The target is an ATPase from Acidovorax sp. Root217.

Target sequence: MSQSPFTAAAALGSVHSSHTIRIAAPADSALMFFTPEGESHWVPGWAPRYLNSLDGHTREGLVFTTGEADEFTIWLVSRFDTAERRAQYVRTTPALRTGTVEIACTPVGDSACDVTVGYALTALTPAGLESLGTYRGTAFVDMIEGWATLIHQRLPGLLLAGIGE

Starting minibinder sequence: MSVSERDIRLVRELIRVLEREMPDSPQYRFFREEWDGADPADLARAARIVLGAARAVFEHHSFESEKSAEARRLYEELRRR

Modelled complex:
């Protein structure tokens, strides 16, 4: 009986974390901020490499890569549901970890929303296991709150570029 | 989110390292611009913005870690609270 190289160490290391931020934009607009196209407007140096698209527009089934070396990551848009204001990404960093990122936008009036960001990750290697702690507790909360701070810093530019229209 | 004096020191160090090792990167340019525009009496606000950007850059894999191992170590230190 052969064993997968991912069986023993990786199976014991998982994280599930969720945090909700308030974004000063309508929920339909905010969903688009959390797409590879939208993120180019607030993540400095974001340059996804699209494997099955020439235009980079977000759709279910879109595949792109980011990163290099041990952080090289393959992304699949596994759900993109504008009617329910939800998106899900499968992301796999073969040297470290794999799992999902979920975005859910809930309207708060007509000009703001709550965005819940959920990570569910499983380590694939001992190095990945060592790094899972950065996705838990205050480290995770600080990361997602940092996204909110940066999005609000860039919000006029996001709206001017028509992201989320 | 509160920003400690340790965080401010690490942000200064991160910007200094990027200035030396990746001065033409969009990441350095953003961090430097935010830091230079800061009110000297309120560096905590500027540090908060730079920290948010660094967290986004490292999670979104916009940082090329092979070009500055020292910057990567500083970022990892900033993540450890």
């Amino acid at each position: 009986m052969s064993q997968s190289p991912f069986t023993a160490a990786a199976a014991l290391g998982s994280v599930h974390s969720s945090h909700t931020i308030r974004i000063a934009a309508p929920a339909d607009s905010a969903l688009m901020f959390f797409t590879p196209e939208g993120e180019s407007h607030w993540v400095p140096g974001w340059a996804p490499r699209y494997l099955n698209s020439l235009d980079g527009h977000t759709r279910e089934g879109l595949v792109f890569t980011t990163g290099e070396a041990d952080e090289f990551t393959i992304w699949l848009v596994s759900r993109f549901d504008t009617a329910e204001r939800r998106a899900q990404y499968v992301r796999t960093t073969p040297a470290l970890r794999t799992g999902t990122v979920e975005i859910a936008c809930t309207p708060v009036g007509d000009s703001a929303c709550d965005v819940t960001v959920g990570y569910a990750l499983t380590a694939l290697t001992p190095a990945g296991l060592e790094s899972l702690g950065t996705y838990r507790g205050t480290a995770f909360v600080d990361m997602i709150e940092g996204w909110a701070t940066l999005i609000h810093q860039r919000l006029p530019g996001l709206l001017l570029a028509g992201i989320g229209e | 989110m509160s920003v400690s004096e340790r965080d401010i020191r690490l942000v200064r160090e991160l910007i200094r390292v990027l200035e030396r090792e990746m001065p033409d990167s969009p990441q350095y340019r953003f961090f430097r611009e935010e830091w230079d525009g800061a009110d000297p009496a309120d560096l905590a606000r500027a540090a908060r913005i730079v920290l948010g950007a660094a967290r986004a850059v490292f999670e979104h894999h916009s940082f090329e870690s092979e070009k500055s191992a020292e910057a990567r170590r500083l970022y990892e230190e900033l993540r450890r609270r």

All structures and binding outcomes here are computed predictions, not measurements.

What happens when the binder takes F30T in helix 2, with S65A and K67I in a loop? The candidate ranks far lower than the starting design, which remains the reference. Binder F30 rests against target P44 and L150, while neither loop residue has a steady partner. The candidate cannot be placed reliably on the target, so its contacts cannot tell us which mutation matters.

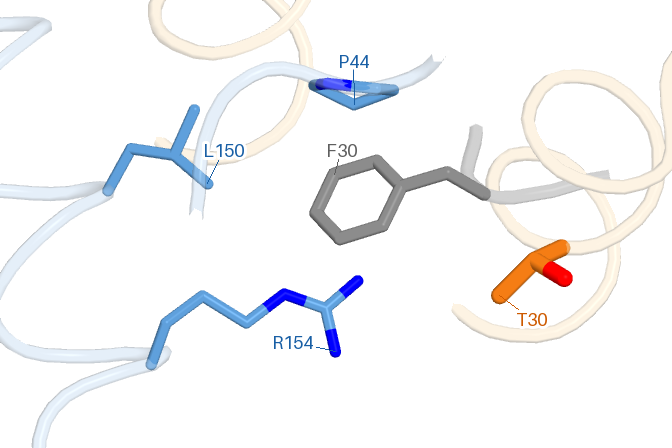
F30T is overlaid on the reference pose near target P44, L150 and R154, with the old side chain gray, the new one orange and target residues blue. Only one of the repeated predictions is pictured each time, with dashes for its possible hydrogen bonds; the text follows the consensus of the predictions, so the two can differ.

How does I49S in helix 3 fare? It is predicted to impair binding. Both side chains only graze target T149, but binder H61 loses its contacts with target T66 and G67. The larger, nonpolar isoleucine may help seat the binder indirectly.

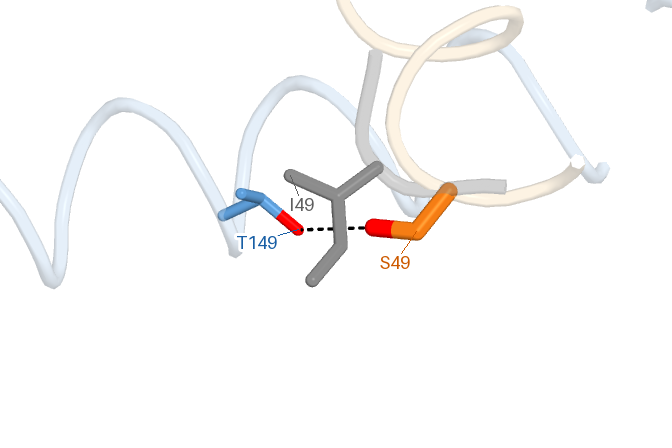
I49S is shown beside target T149, with the old binder laid onto the new pose.

What comes of combining E34M in helix 2 with R55S and E59D in helix 3? This candidate is predicted to bind far better and becomes the reference, carrying all three mutations forward. Binder M34 gives up glutamate's hydrogen bond to target Q153, and S55 lies against target M143 as arginine did. The shorter D59 keeps the salt bridge to target R91 and the hydrogen bonds to Y119 and Y135. Elsewhere, binder R79 gains hydrogen bonds to target S131 and the T134 backbone. This comparison alone cannot divide the credit.

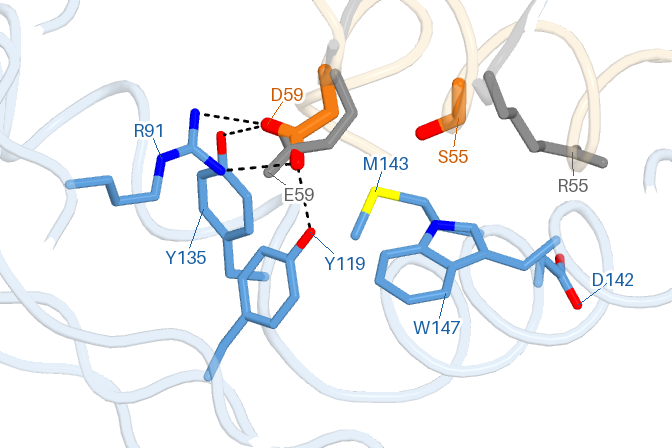
E59D and R55S appear with target R91, Y119, Y135 and M143.

Does L78A in helix 4 make a difference? It ranks lower than the reference. Alanine loses leucine's light touch on target T134, and binder R79 next door loses a salt bridge to target E71. Leucine may help position its neighbor.

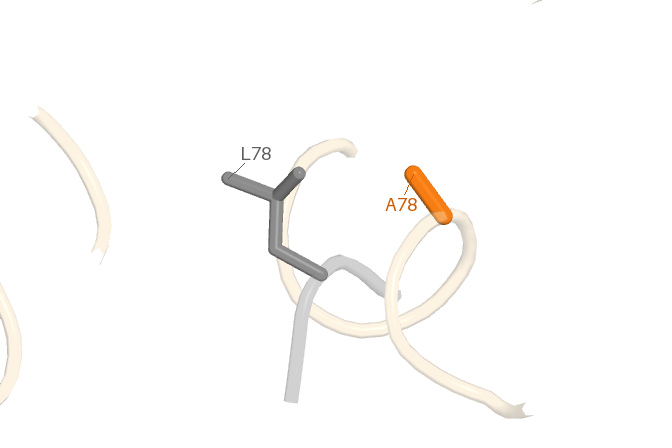
L78A is shown with no target residue close enough to draw.

What about G52Y in helix 3, together with R79A and R80Y in helix 4? Predicted binding is far worse. Y52 presses on target D142, which glycine only brushed, and Y80 loses a faint contact with target T134. A79 still meets T134 but cannot reproduce arginine's salt bridge to target E71. Added bulk and lost charge pairing could both contribute.

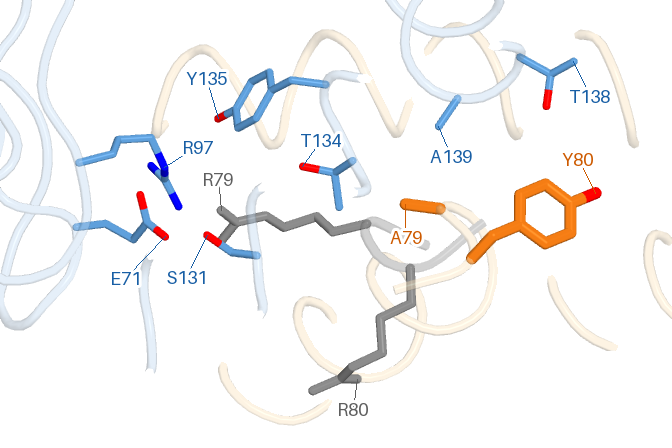
R79A and R80Y appear with target E71, R97, S131 and T134.

How does the binder respond to G52F alone? The mutation is predicted to be very harmful. Glycine sits close to target D142, M143 and G146, all on a helix. Phenylalanine meets D142, while binder R48 loses its salt bridge to that residue. The helices probably approach too closely here to accommodate a ring.

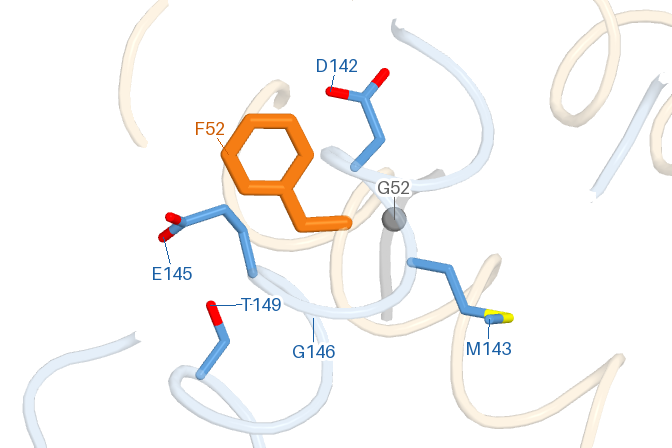
G52F is shown facing target D142, M143 and G146.

What does D59E, a return to the starting residue, do? It ranks far lower. Glutamate keeps the polar links to target R91, Y119 and Y135 and even adds packing against Y119. However, binder H61 loses a hydrogen bond to the target E71 backbone, and binder R79 loses its bond to target S131. With charge unchanged, the result suggests that the shorter acid lets the surrounding interface fit better.

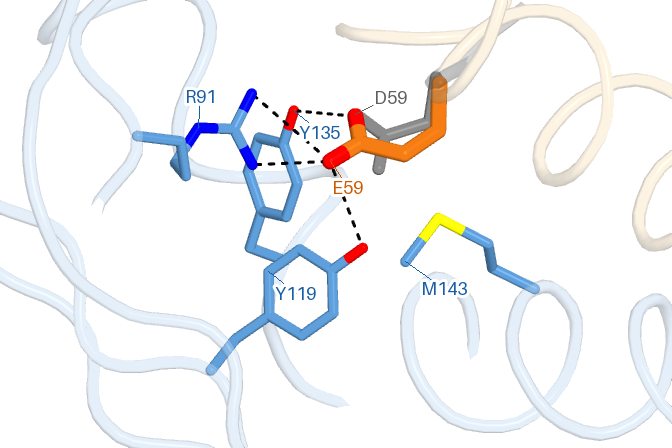
D59E is shown among target R91, Y119, Y135 and M143.

Where do A53S in helix 3, S62N in the following loop and R79M leave the design? It is predicted to bind far worse, and its pose shifts. S53 retains alanine's contact with target L150. N62 trades serine's hydrogen bonds to the backbone of target G45 and W46 for a bond to the E68 backbone, and M79 keeps none of arginine's steady contacts. The lost polar anchors are plausible causes, though none is isolated.

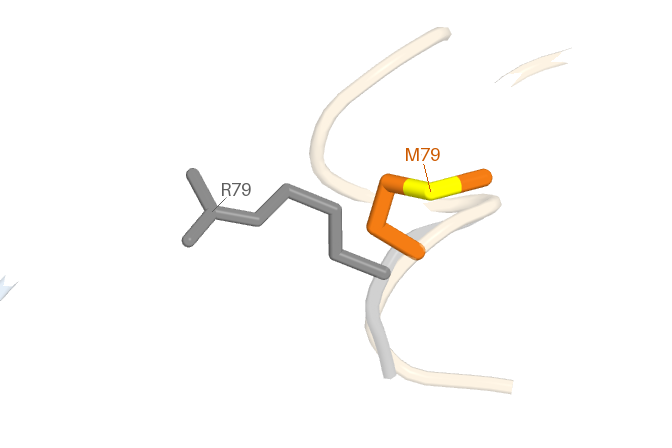
R79M is shown with the old binder laid onto the new pose and no target residue near enough to draw.

What is the effect of M34I in helix 2? It is predicted to impair binding greatly. Isoleucine packs against target Q153, which methionine only skims, but binder V57 parts from target L150 and binder R79 loses its hydrogen bonds to target S131 and T134. A side chain branched near the backbone may alter how the helices settle.

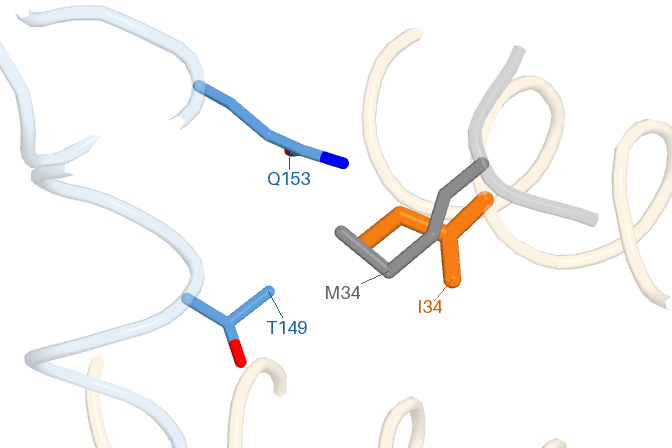
M34I appears beside target T149 and Q153.

How does A53Y perform alongside the loop mutations E64N and R81I? The candidate ranks far lower. Y53 stays against target L150, and N64 gains a hydrogen bond to target E68, but I81 forfeits arginine's salt bridge to target D142. Crowding at binder position 53 or the missing charge might outweigh the new bond.

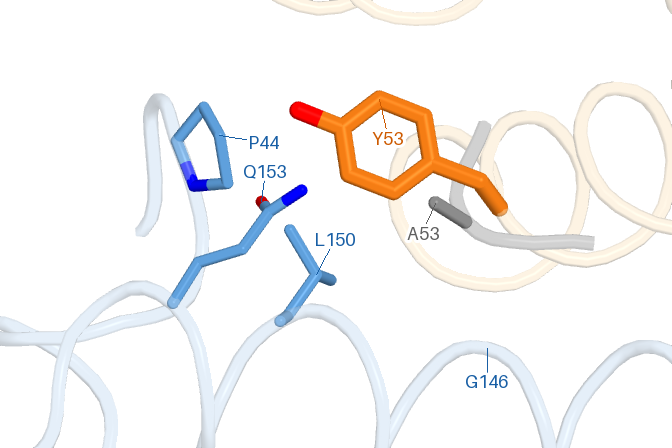
A53Y is shown with target P44, G146, L150 and Q153.

Does V57I in helix 3 change anything? It is predicted to be harmless, ranking about the same, and the reference keeps valine. Either residue nestles against target P44 and L150, so this nonpolar patch seems to tolerate an extra carbon, although binder R79 loses its hydrogen bond to target S131.

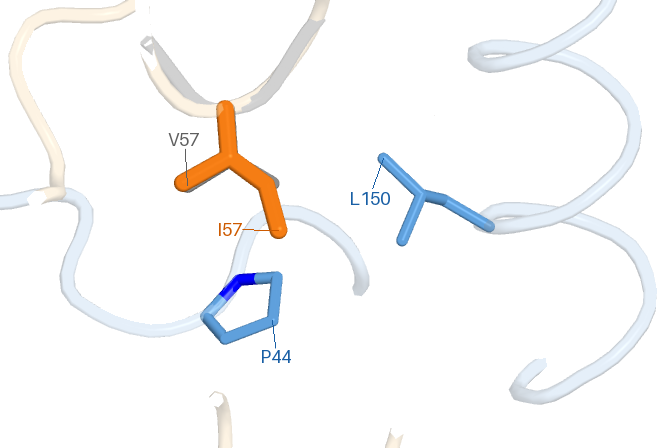
V57I appears beside target P44 and L150.

What follows from D59M, H60M and S62T, around the end of helix 3? Together they are predicted to be very harmful. The methionines preserve much of the packing, M59 against target Y135 and M143, and M60 against target V43, W46 and W147. Gone are aspartate's links to target R91 and the tyrosine hydroxyls, and histidine's hydrogen bond to target E39. T62 moves its hydrogen bonding to the target P44 backbone. Nonpolar contact alone appears insufficient here, though the effects cannot be separated.

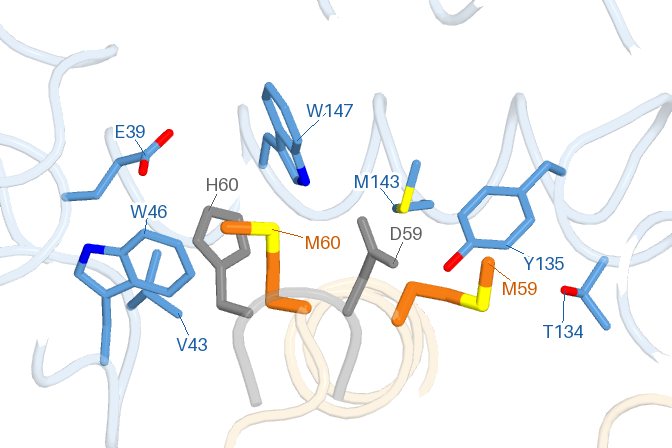
H60M and D59M are shown with target E39, V43, W46, Y135, M143 and W147.

How does R79L do by itself? It ranks lower. Leucine still leans on target T134 but lacks the salt bridge to E71 and the hydrogen bond to S131. Arginine's polar contacts therefore seem worth having, despite the like charge of target R97 nearby.

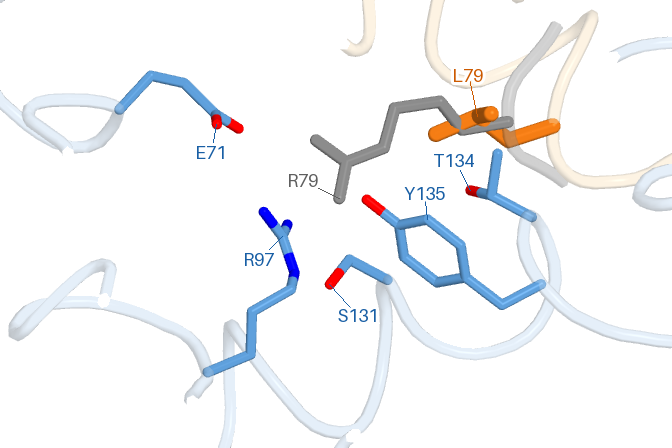
R79L appears with target E71, R97, S131 and T134.

What if G52Q, H60E and S62G are made together? Predicted binding is far worse, and no dependable bound arrangement emerges. Judging from the reference, glutamine could crowd the target helix, glutamate could repel target E39, and glycine removes the hydroxyl available to the target backbone at G45 and W46.

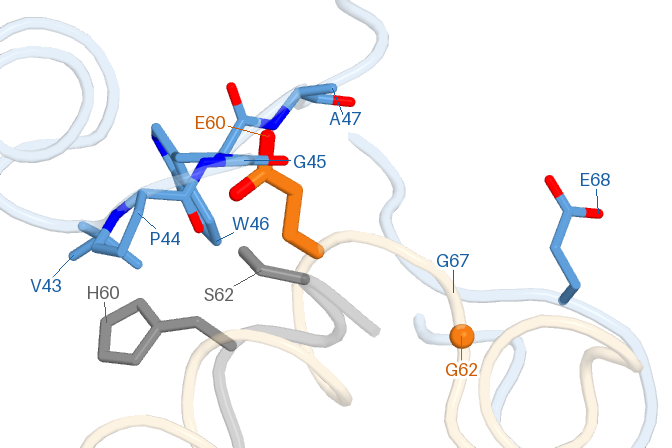
H60E and S62G are overlaid on the reference pose near target V43, P44, G45 and W46.

What does F30T do on its own? It is predicted to improve binding, and this candidate becomes the reference. Phenylalanine lay against target L150, Q153 and R154, whereas threonine meets P44 and hydrogen bonds to Q153 through its own backbone. Binder P26, E33 and M34 gain contacts with target P44, Q153 and T149, respectively. A smaller residue may let helix 2 settle closer, offsetting contacts lost by binder V57 and R79. The earlier poor ranking with F30T thus probably reflects its companion mutations or the different background.

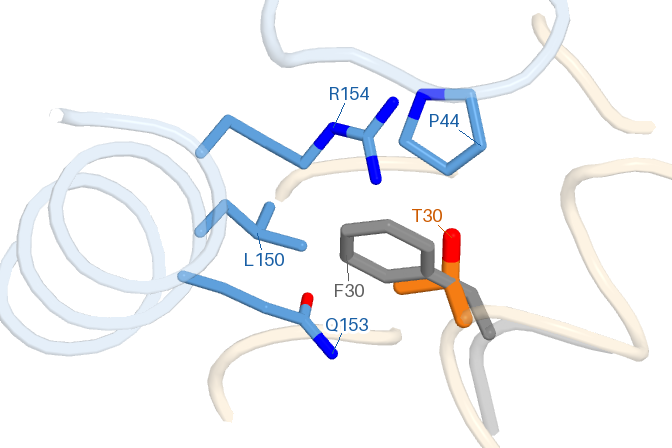
F30T is shown with target P44, L150, Q153 and R154.

How do A53R and A56L in helix 3 fare with E64K in the loop? The candidate ranks far lower, and its position on the target is uncertain. In the reference, both alanines lie near target L150, and binder E64 skims target E68 and E71. Larger residues may overfill the space between the helices, but no contacts are available to confirm this.

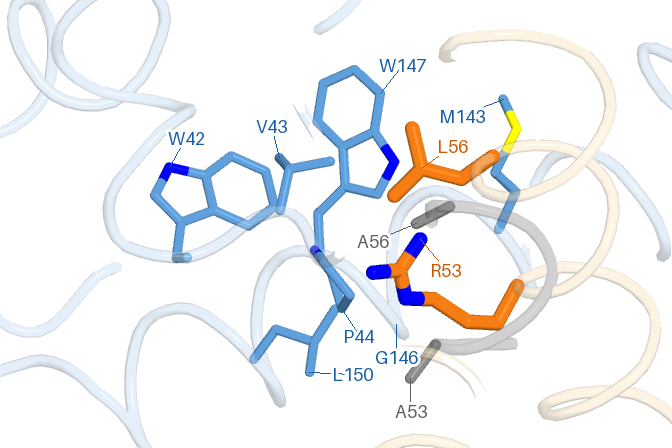
A56L and A53R appear with target P44, M143, G146, W147 and L150.

The best design overall carries F30T, E34M, R55S and E59D, and is predicted to bind far better than the start, with a confidently modeled interface.

Final sequence: MSVSERDIRLVRELIRVLEREMPDSPQYRTFREMWDGADPADLARAARIVLGAASAVFDHHSFESEKSAEARRLYEELRRR

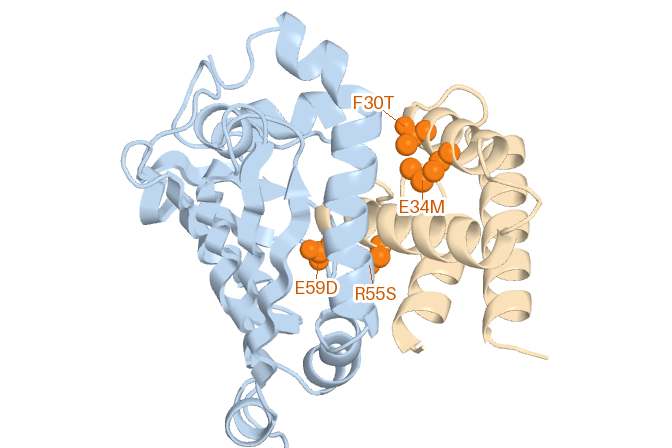
The final complex shows the target in pale blue and the binder in pale orange, with side chains that differ from the start as orange spheres.

Against this target, the predictions favor an interface centered on the end of binder helix 3. Position 59 suits a short acid, aspartate, facing target R91, Y119 and Y135. Binder H60 combines a hydrogen bond to target E39 with packing against tryptophans, while binder H61 and S62 offer polar groups to the target's loops, although none of these three is tested alone. Arginine at binder position 79 pairs with target E71.

Around that center, the predictions favor threonine over phenylalanine at binder position 30, methionine over isoleucine at 34, nonpolar I49 and L78, and either valine or isoleucine at 57. Glycine suits position 52, and evidence from combined mutations suggests keeping alanine at 53 and 56. The changes to avoid are adding bulk against the target helix, lengthening the acid at 59, and replacing polar anchors with purely nonpolar side chains.